Mutating a minibinder against a Bacillales transposase

Target, a transposase from Bacillales: ISDAHSGLIKSIKSQFIDSSWQRCTFHFLKNIVEKFPKKNSKEARMLLKSIFQAPTYRHAVQLKDEFIAQYESNPKYVEAIKILDEGFEDASQFYRFPA

Starting minibinder: SSKEEEKEKEVEKILEEMNKEMEEIFEYFEEKLKEGELSEEQVEKAIRKMLKLSILILLDAILEIVDIEEQ

Predicted complex (target, then binder):
């Protein structure tokens, strides 16, 4: 029995698998996309995906900030940006475990 | 609408399948840690990449579903 190793796995599993994290992250992403304009949002969808393709938390934050700066003056994206900004830390916490 | 209910059921199925696959991968990493074949640092990095991929899979599923119904 590997109690020392099971502590690491149990902690990660509790935070991301046996919690609401995956479901909440799904709804976070879905709510953002649903607030995109119905037409001409392909670039925004690709840029949103690029945030979570980032290799590190620092790069993900940078891309998230760039997304907001690019779309903040477009009224069609105001609600999507609000959802992204408010939920990003919880959705991106996998970049920073163990803290 | 019934289409929204169908979409939600499809996503629930994706989430369930992802959890099942992740449970199997976690069991694999537990074995590798117990055997000493992987270090805790190696497992942490691998799991972080796995969780990132799970987000990308969910986002791809969302984008496909939304594109079909909205565009």
């Amino acid at each position: 029995i590997s109690d020392a190793h099971s502590g690491l796995i149990k902690s990660i599993k509790s935070q991301f698998i046996d919690s609401s994290w995956q479901r909440c992250t799904f709804h976070f992403l879905k709510n953002i996309v649903e607030k995109f304009p119905k037409k001409n949002s392909k670039e925004a969808r690709m840029l949103l995906k690029s945030i979570f393709q980032a290799p590190t938390y620092r790069h993900a934050v940078q891309l998230k900030d760039e997304f907001i700066a690019q779309y903040e003056s477009n009224p069609k994206y105001v609600e999507a940006i609000k959802i992204l900004d408010e939920g990003f830390e919880d959705a991106s916490q996998f970049y920073r475990f163990p803290a | 609408s019934s289409k929204e209910e169908e979409k939600e059921k499809e996503v629930e199925k994706i989430l369930e399948e992802m959890n099942k696959e992740m449970e199997e991968i976690f069991e694999y990493f537990e074995e590798k840690l117990k055997e000493g074949e992987l270090s805790e640092e190696q497992v942490e990095k691998a799991i972080r990449k796995m969780l990132k991929l799970s987000i990308l899979i969910l986002l791809d599923a969302i984008l496909e579903i939304v594109d079909i119904e909205e565009q």

All structures and binding effects described here were computed rather than measured, and could be mistaken.

1. The first variant combined E to R at position 12, R to F at position 48 and L to Y at position 63. Its predicted affinity was maintained. In helix 1, R12 gave up the glutamate's salt bridge to target R23. In helix 2, F48 kept the arginine's packing against target F94, Y95 and F97 and reached A99, but lost a hydrogen bond to the F97 backbone. Y63 stayed against target V33 and R45 and added a hydrogen bond to the R45 backbone. Gains and losses may have cancelled. The starting design remained the parent, the best design so far, which only an improved variant replaced.

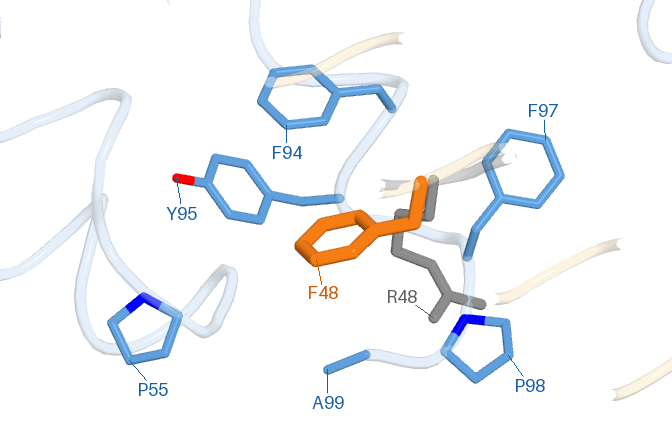
R to F at position 48 near target F94, Y95, F97 and A99, with the old side chain gray, the new one orange and target residues blue. The close-ups each come from a single predicted structure, whose polar contacts are dashed; the text counts only contacts that most of the models share.

2. I was changed to R at position 55, in helix 2. The complex was predicted to bind far less tightly than the parent, and no reliable pose emerged. I55 had rested against target W21, T25, F52 and F94. This largely aromatic patch probably could not accommodate a long, charged side chain that is costly to remove from water.

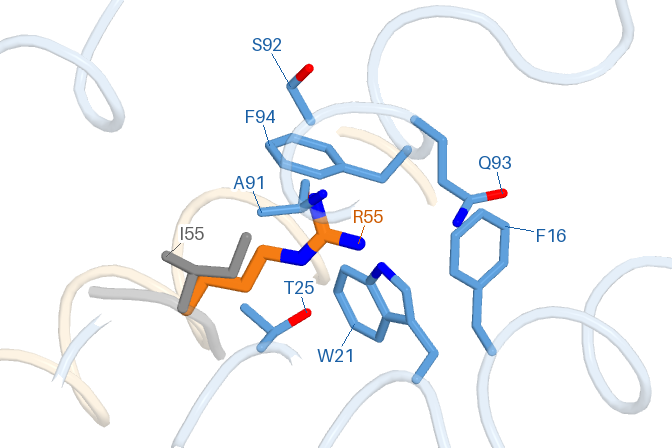
I to R at position 55, laid onto the parent's pose near target W21, T25 and F94.

3. D was changed to E at position 67, late in helix 2. The computed effect on binding was neutral. D67 had no lasting target contact, and the longer glutamate only grazed target R45. Binder R48 gained a hydrogen bond to the target Y95 backbone, without evident benefit.

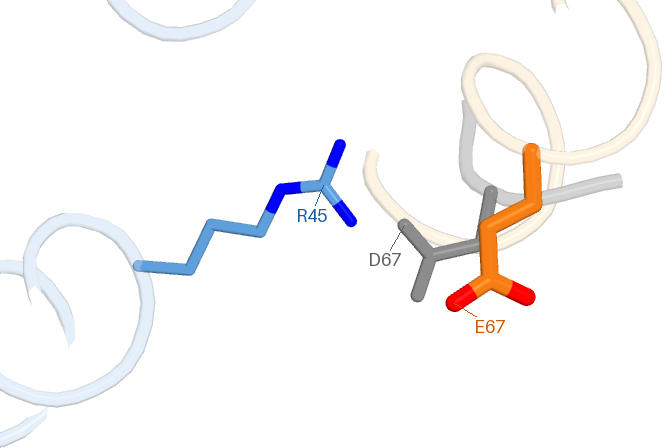
D to E at position 67, beside target R45.

4. R was changed to W at position 48. Predicted affinity decreased sharply. Tryptophan kept contact with target F94 and F97 and reached I12 and F16, but lost Y95 and the hydrogen bond to the F97 backbone. Binder L51 also lost its packing against target F94 and F97. Since phenylalanine had been tolerated here in variant 1, albeit with other mutations, the larger ring may have crowded L51 out of position.

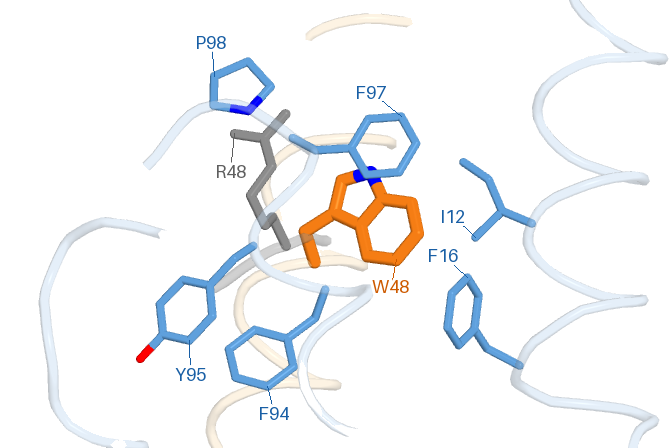
R to W at position 48, among target I12, F16, F94 and F97.

5. E was changed to P at position 44, in helix 2. The modelled complex bound about as tightly as the parent. Proline kept the contact with target P98 but not L8. Binder K45 gained packing against target P98 and A99, while binder R48 lost target F94. Proline often disturbs helices, but was perhaps tolerated this early in one.

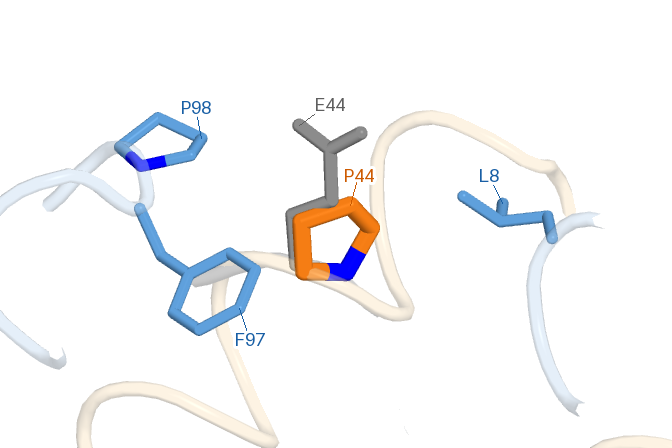
E to P at position 44, near target L8, F97 and P98.

6. L was changed to A at position 33, late in helix 1. The computed outcome was negative for binding. Leucine had packed against target I9, which alanine hardly reached, and binder E40 lost contact with target L8. The smaller side chain probably left this nonpolar stretch of target helix poorly covered.

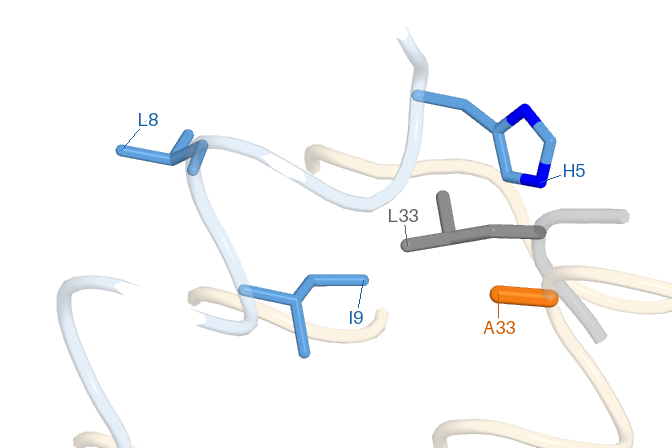
L to A at position 33, near target H5, L8 and I9.

7. L was changed to Q at position 15, in helix 1. Predicted affinity was essentially unchanged. Leucine had only brushed target Q22, R23 and F26, whereas glutamine packed against that phenylalanine. Contacts shifted elsewhere too: binder N19 met target Q22, and binder I47 left target I12. The position seemed peripheral enough to accept a polar residue.

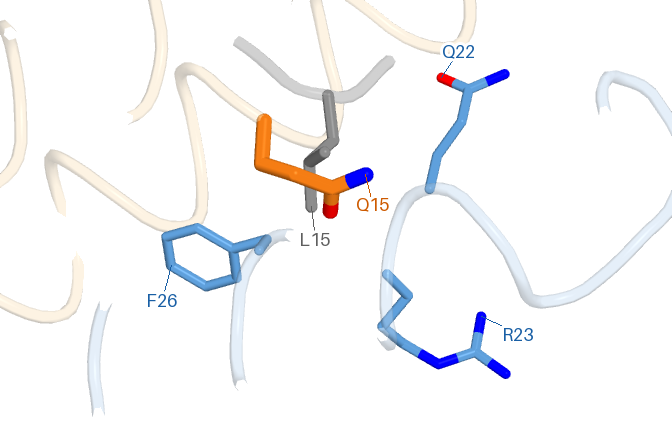
L to Q at position 15, near target Q22, R23 and F26.

8. L was changed to A at position 59, in helix 2. The complex was expected to bind much less tightly than the parent and could not be modelled with confidence. L59 had packed against target L29, L48 and K49. Trimming it to a methyl group probably left a cavity in this hydrophobic site.

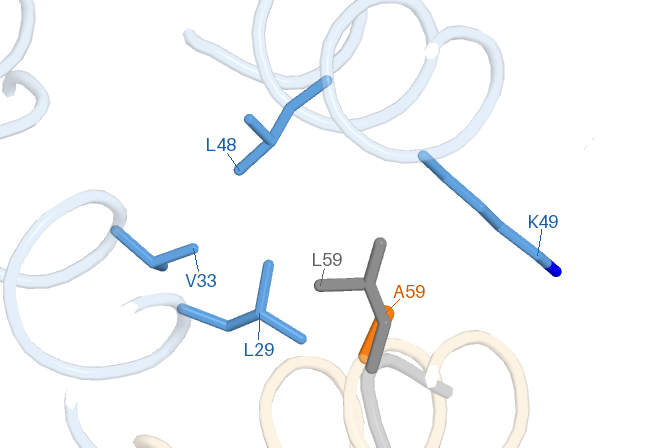
L to A at position 59, near target L29, L48 and K49.

9. D was changed to G at position 67. Computed binding was level with the parent. Aspartate had made no persistent contact, and glycine lay only marginally against target R45. Together with variant 3, this suggested that the side chain here mattered little.

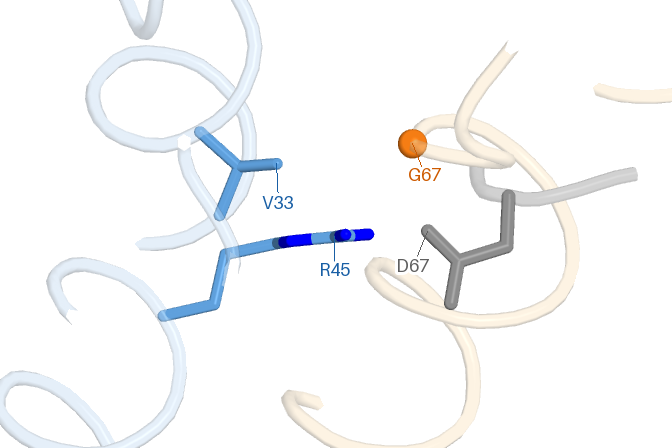
D to G at position 67, near target V33 and R45.

10. This variant combined E to N at position 12, L to Y at position 33 and K to F at position 52. Predicted affinity fell steeply, and the pose was uncertain. In the parent, E12 paired with target R23 and L33 covered target I9. K52, in helix 2, lay along target F52, Q53, F94 and Y95 and hydrogen bonded to the A54 backbone, which a phenylalanine side chain cannot do. That loss may have contributed, but no mutation could be singled out.

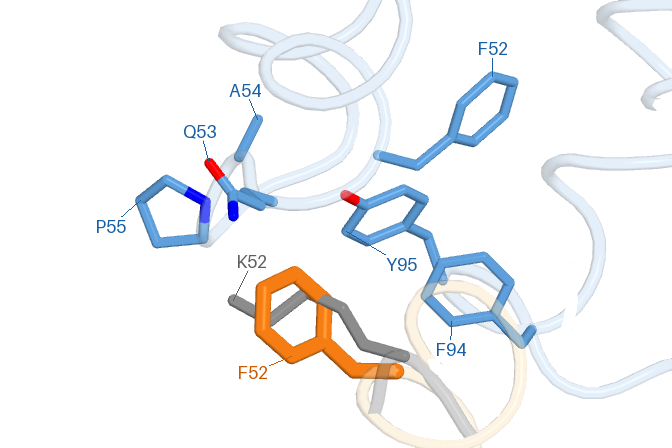
K to F at position 52, near target F52, Q53, A54, F94 and Y95.

11. This variant combined E to D at position 12, L to P at position 59 and E to L at position 70. The complex was predicted to bind far less tightly than the parent, with no dependable pose. The parent's E12 and E70 formed salt bridges with target R23 and R45, respectively. Proline at position 59 was a plausible culprit, since it can distort the middle of a helix and alanine there had already been damaging, but the effects were not separated.

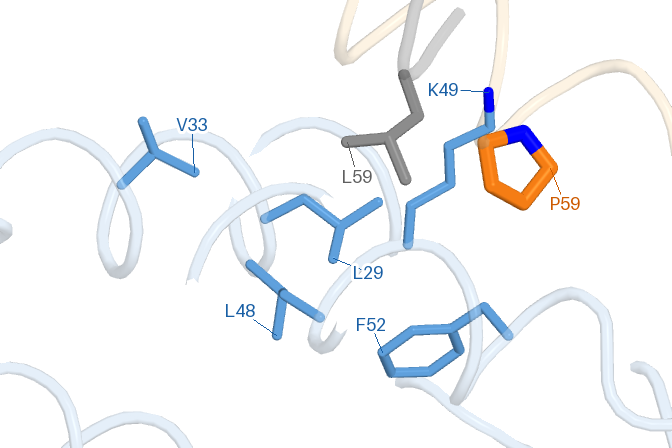
L to P at position 59, near target L29, L48, K49 and F52.

12. L was changed to D at position 56, in helix 2. The computed effect on binding was unfavorable. Leucine had packed against target F52 and Q53, whereas aspartate kept only a faint contact with Q53. A short, charged side chain was probably a poor cover for the aromatic ring.

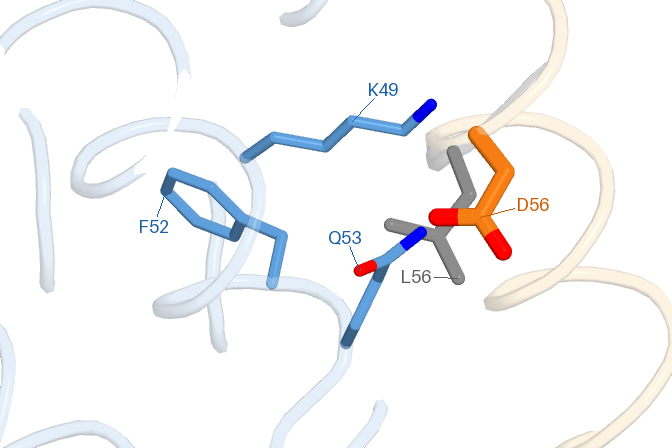
L to D at position 56, near target K49, F52 and Q53.

13. K was changed to R at position 34, late in helix 1. Predicted affinity was maintained. Neither residue engaged the target consistently, and the charge was conserved. Binder I47 lost its contact with target I12 at no apparent cost.

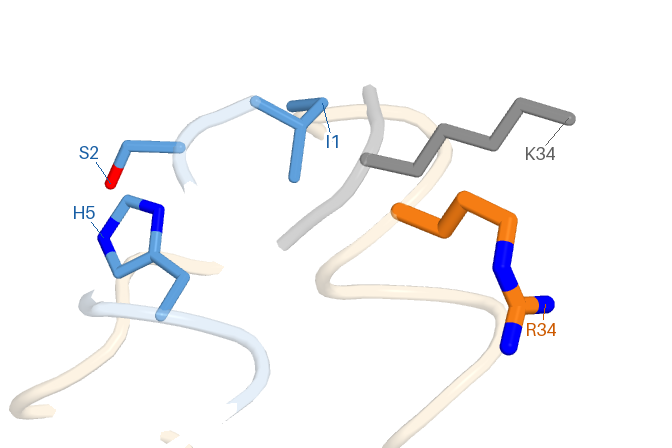
K to R at position 34, near target I1, S2 and H5.

14. L was changed to F at position 58, in helix 2. The modelled complex bound more tightly than the parent. Leucine had packed only against target F26, while phenylalanine reached Q22 as well. Binder N19 and R48 also gained hydrogen bonds to the backbones of target I17 and Y95, respectively. The broader ring probably filled the space beside target F26 more completely. This variant became the parent.

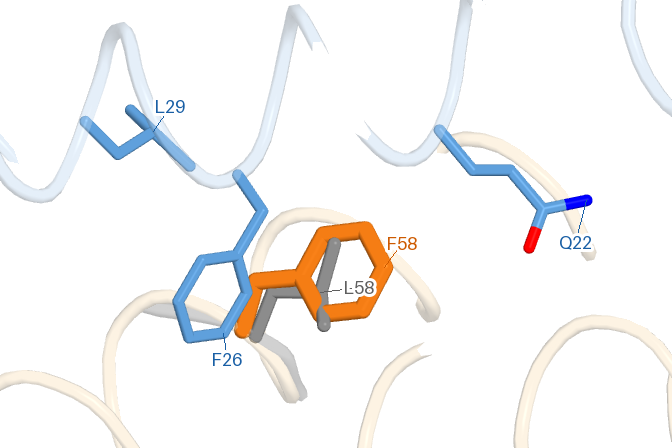
L to F at position 58, near target Q22, F26 and L29.

15. This variant combined K to V at position 7, E to S at position 23 and I to S at position 62. The computed outcome was positive for binding. Position 7, early in helix 1, had no stable target contact before or after. Further along that helix, S23 loosened the packing against target I17 but removed a negative charge near target D18. In helix 2, S62 gave up packing against target F26, L29 and V33, stayed against K30 and hydrogen bonded to its backbone. Elsewhere, binder E30 gained a salt bridge to target K13, and binder E12 a hydrogen bond to target H27. Reduced repulsion and new polar contacts may have outweighed the lost packing, but credit could not be assigned. All three mutations passed into the new parent.

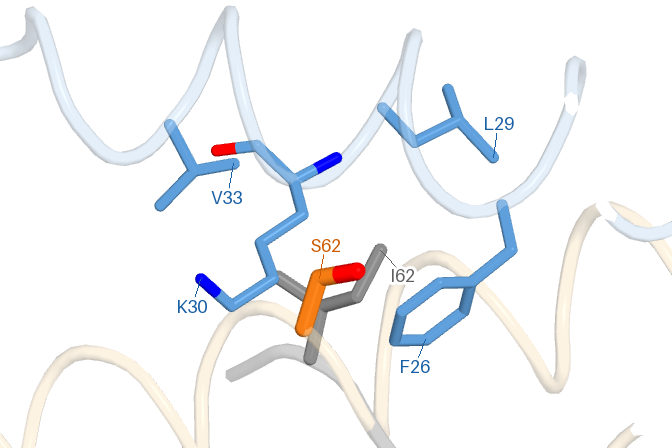
I to S at position 62, near target F26, L29, K30 and V33.

16. I was changed to R at position 55, now in the updated parent. Predicted affinity again dropped greatly, and no credible pose was found. I55 still lay against target W21, T25, F52 and F94, so the intervening mutations had apparently not made this patch any more accepting of arginine.

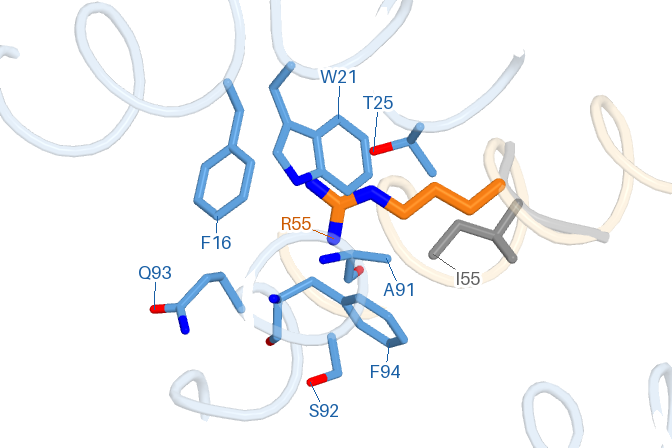
I to R at position 55, laid onto the updated parent's pose near target W21, T25 and F94.

17. E was changed to D at position 30, in helix 1. The complex was predicted to bind more tightly than the parent. Aspartate kept the packing against target I9 but lost the salt bridge to target K13, which paired with binder E27 instead. Binder N19 and S23 gained packing against target I17, while binder F26 left target I9. The shorter side chain may have let helix 1 settle differently, although the contacts did not clearly explain the gain. The mutation was kept.

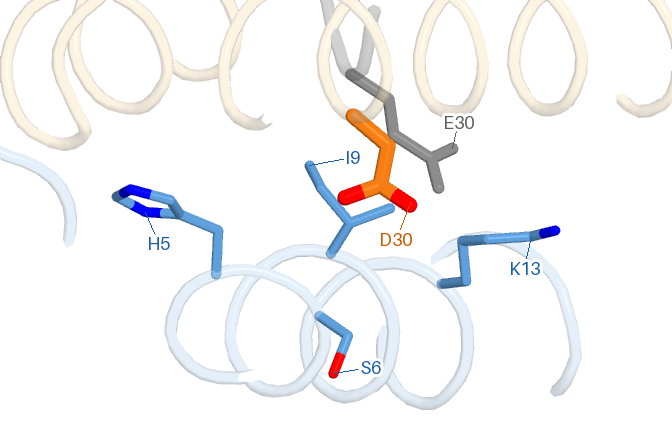
E to D at position 30, near target H5, S6, I9 and K13.

Variant 17 was the best design overall, with predicted binding far better than the start and a confidently modelled interface. It carried V7, S23, D30, F58 and S62.

Final minibinder: SSKEEEVEKEVEKILEEMNKEMSEIFEYFDEKLKEGELSEEQVEKAIRKMLKLSILIFLDASLEIVDIEEQ

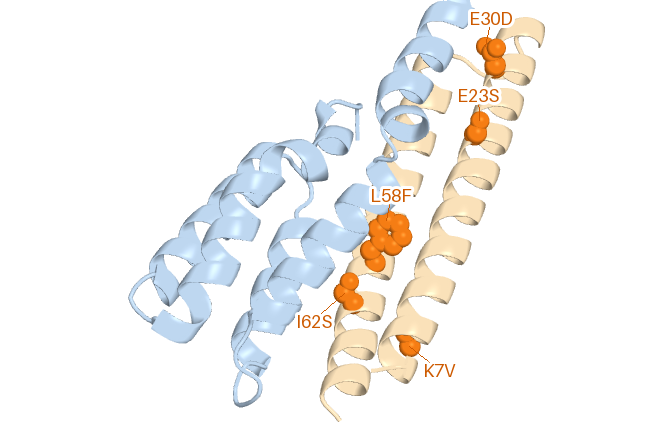
The final complex, with the target pale blue, the binder pale orange and side chains that differ from the start as orange spheres.

For this target, the predictions favored a hydrophobic face on binder helix 2: isoleucine at position 55 against target W21, F52 and F94, leucine at 56 against target F52, leucine at 59 against target L29 and L48, and phenylalanine at 58 beside target Q22 and F26. On helix 1, they favored leucine over alanine at position 33, against target I9, and aspartate over glutamate at 30. Binder R48 and K52 supplied both packing and hydrogen bonds to the target backbone, although position 52 was never tested alone. Serines at 23 and 62 were favored only as a set with V7, while positions 15, 34, 44 and 67 tolerated the substitutions tried. The changes to avoid were arginine at 55, aspartate at 56, tryptophan at 48, and trimming the leucine at 33 or 59.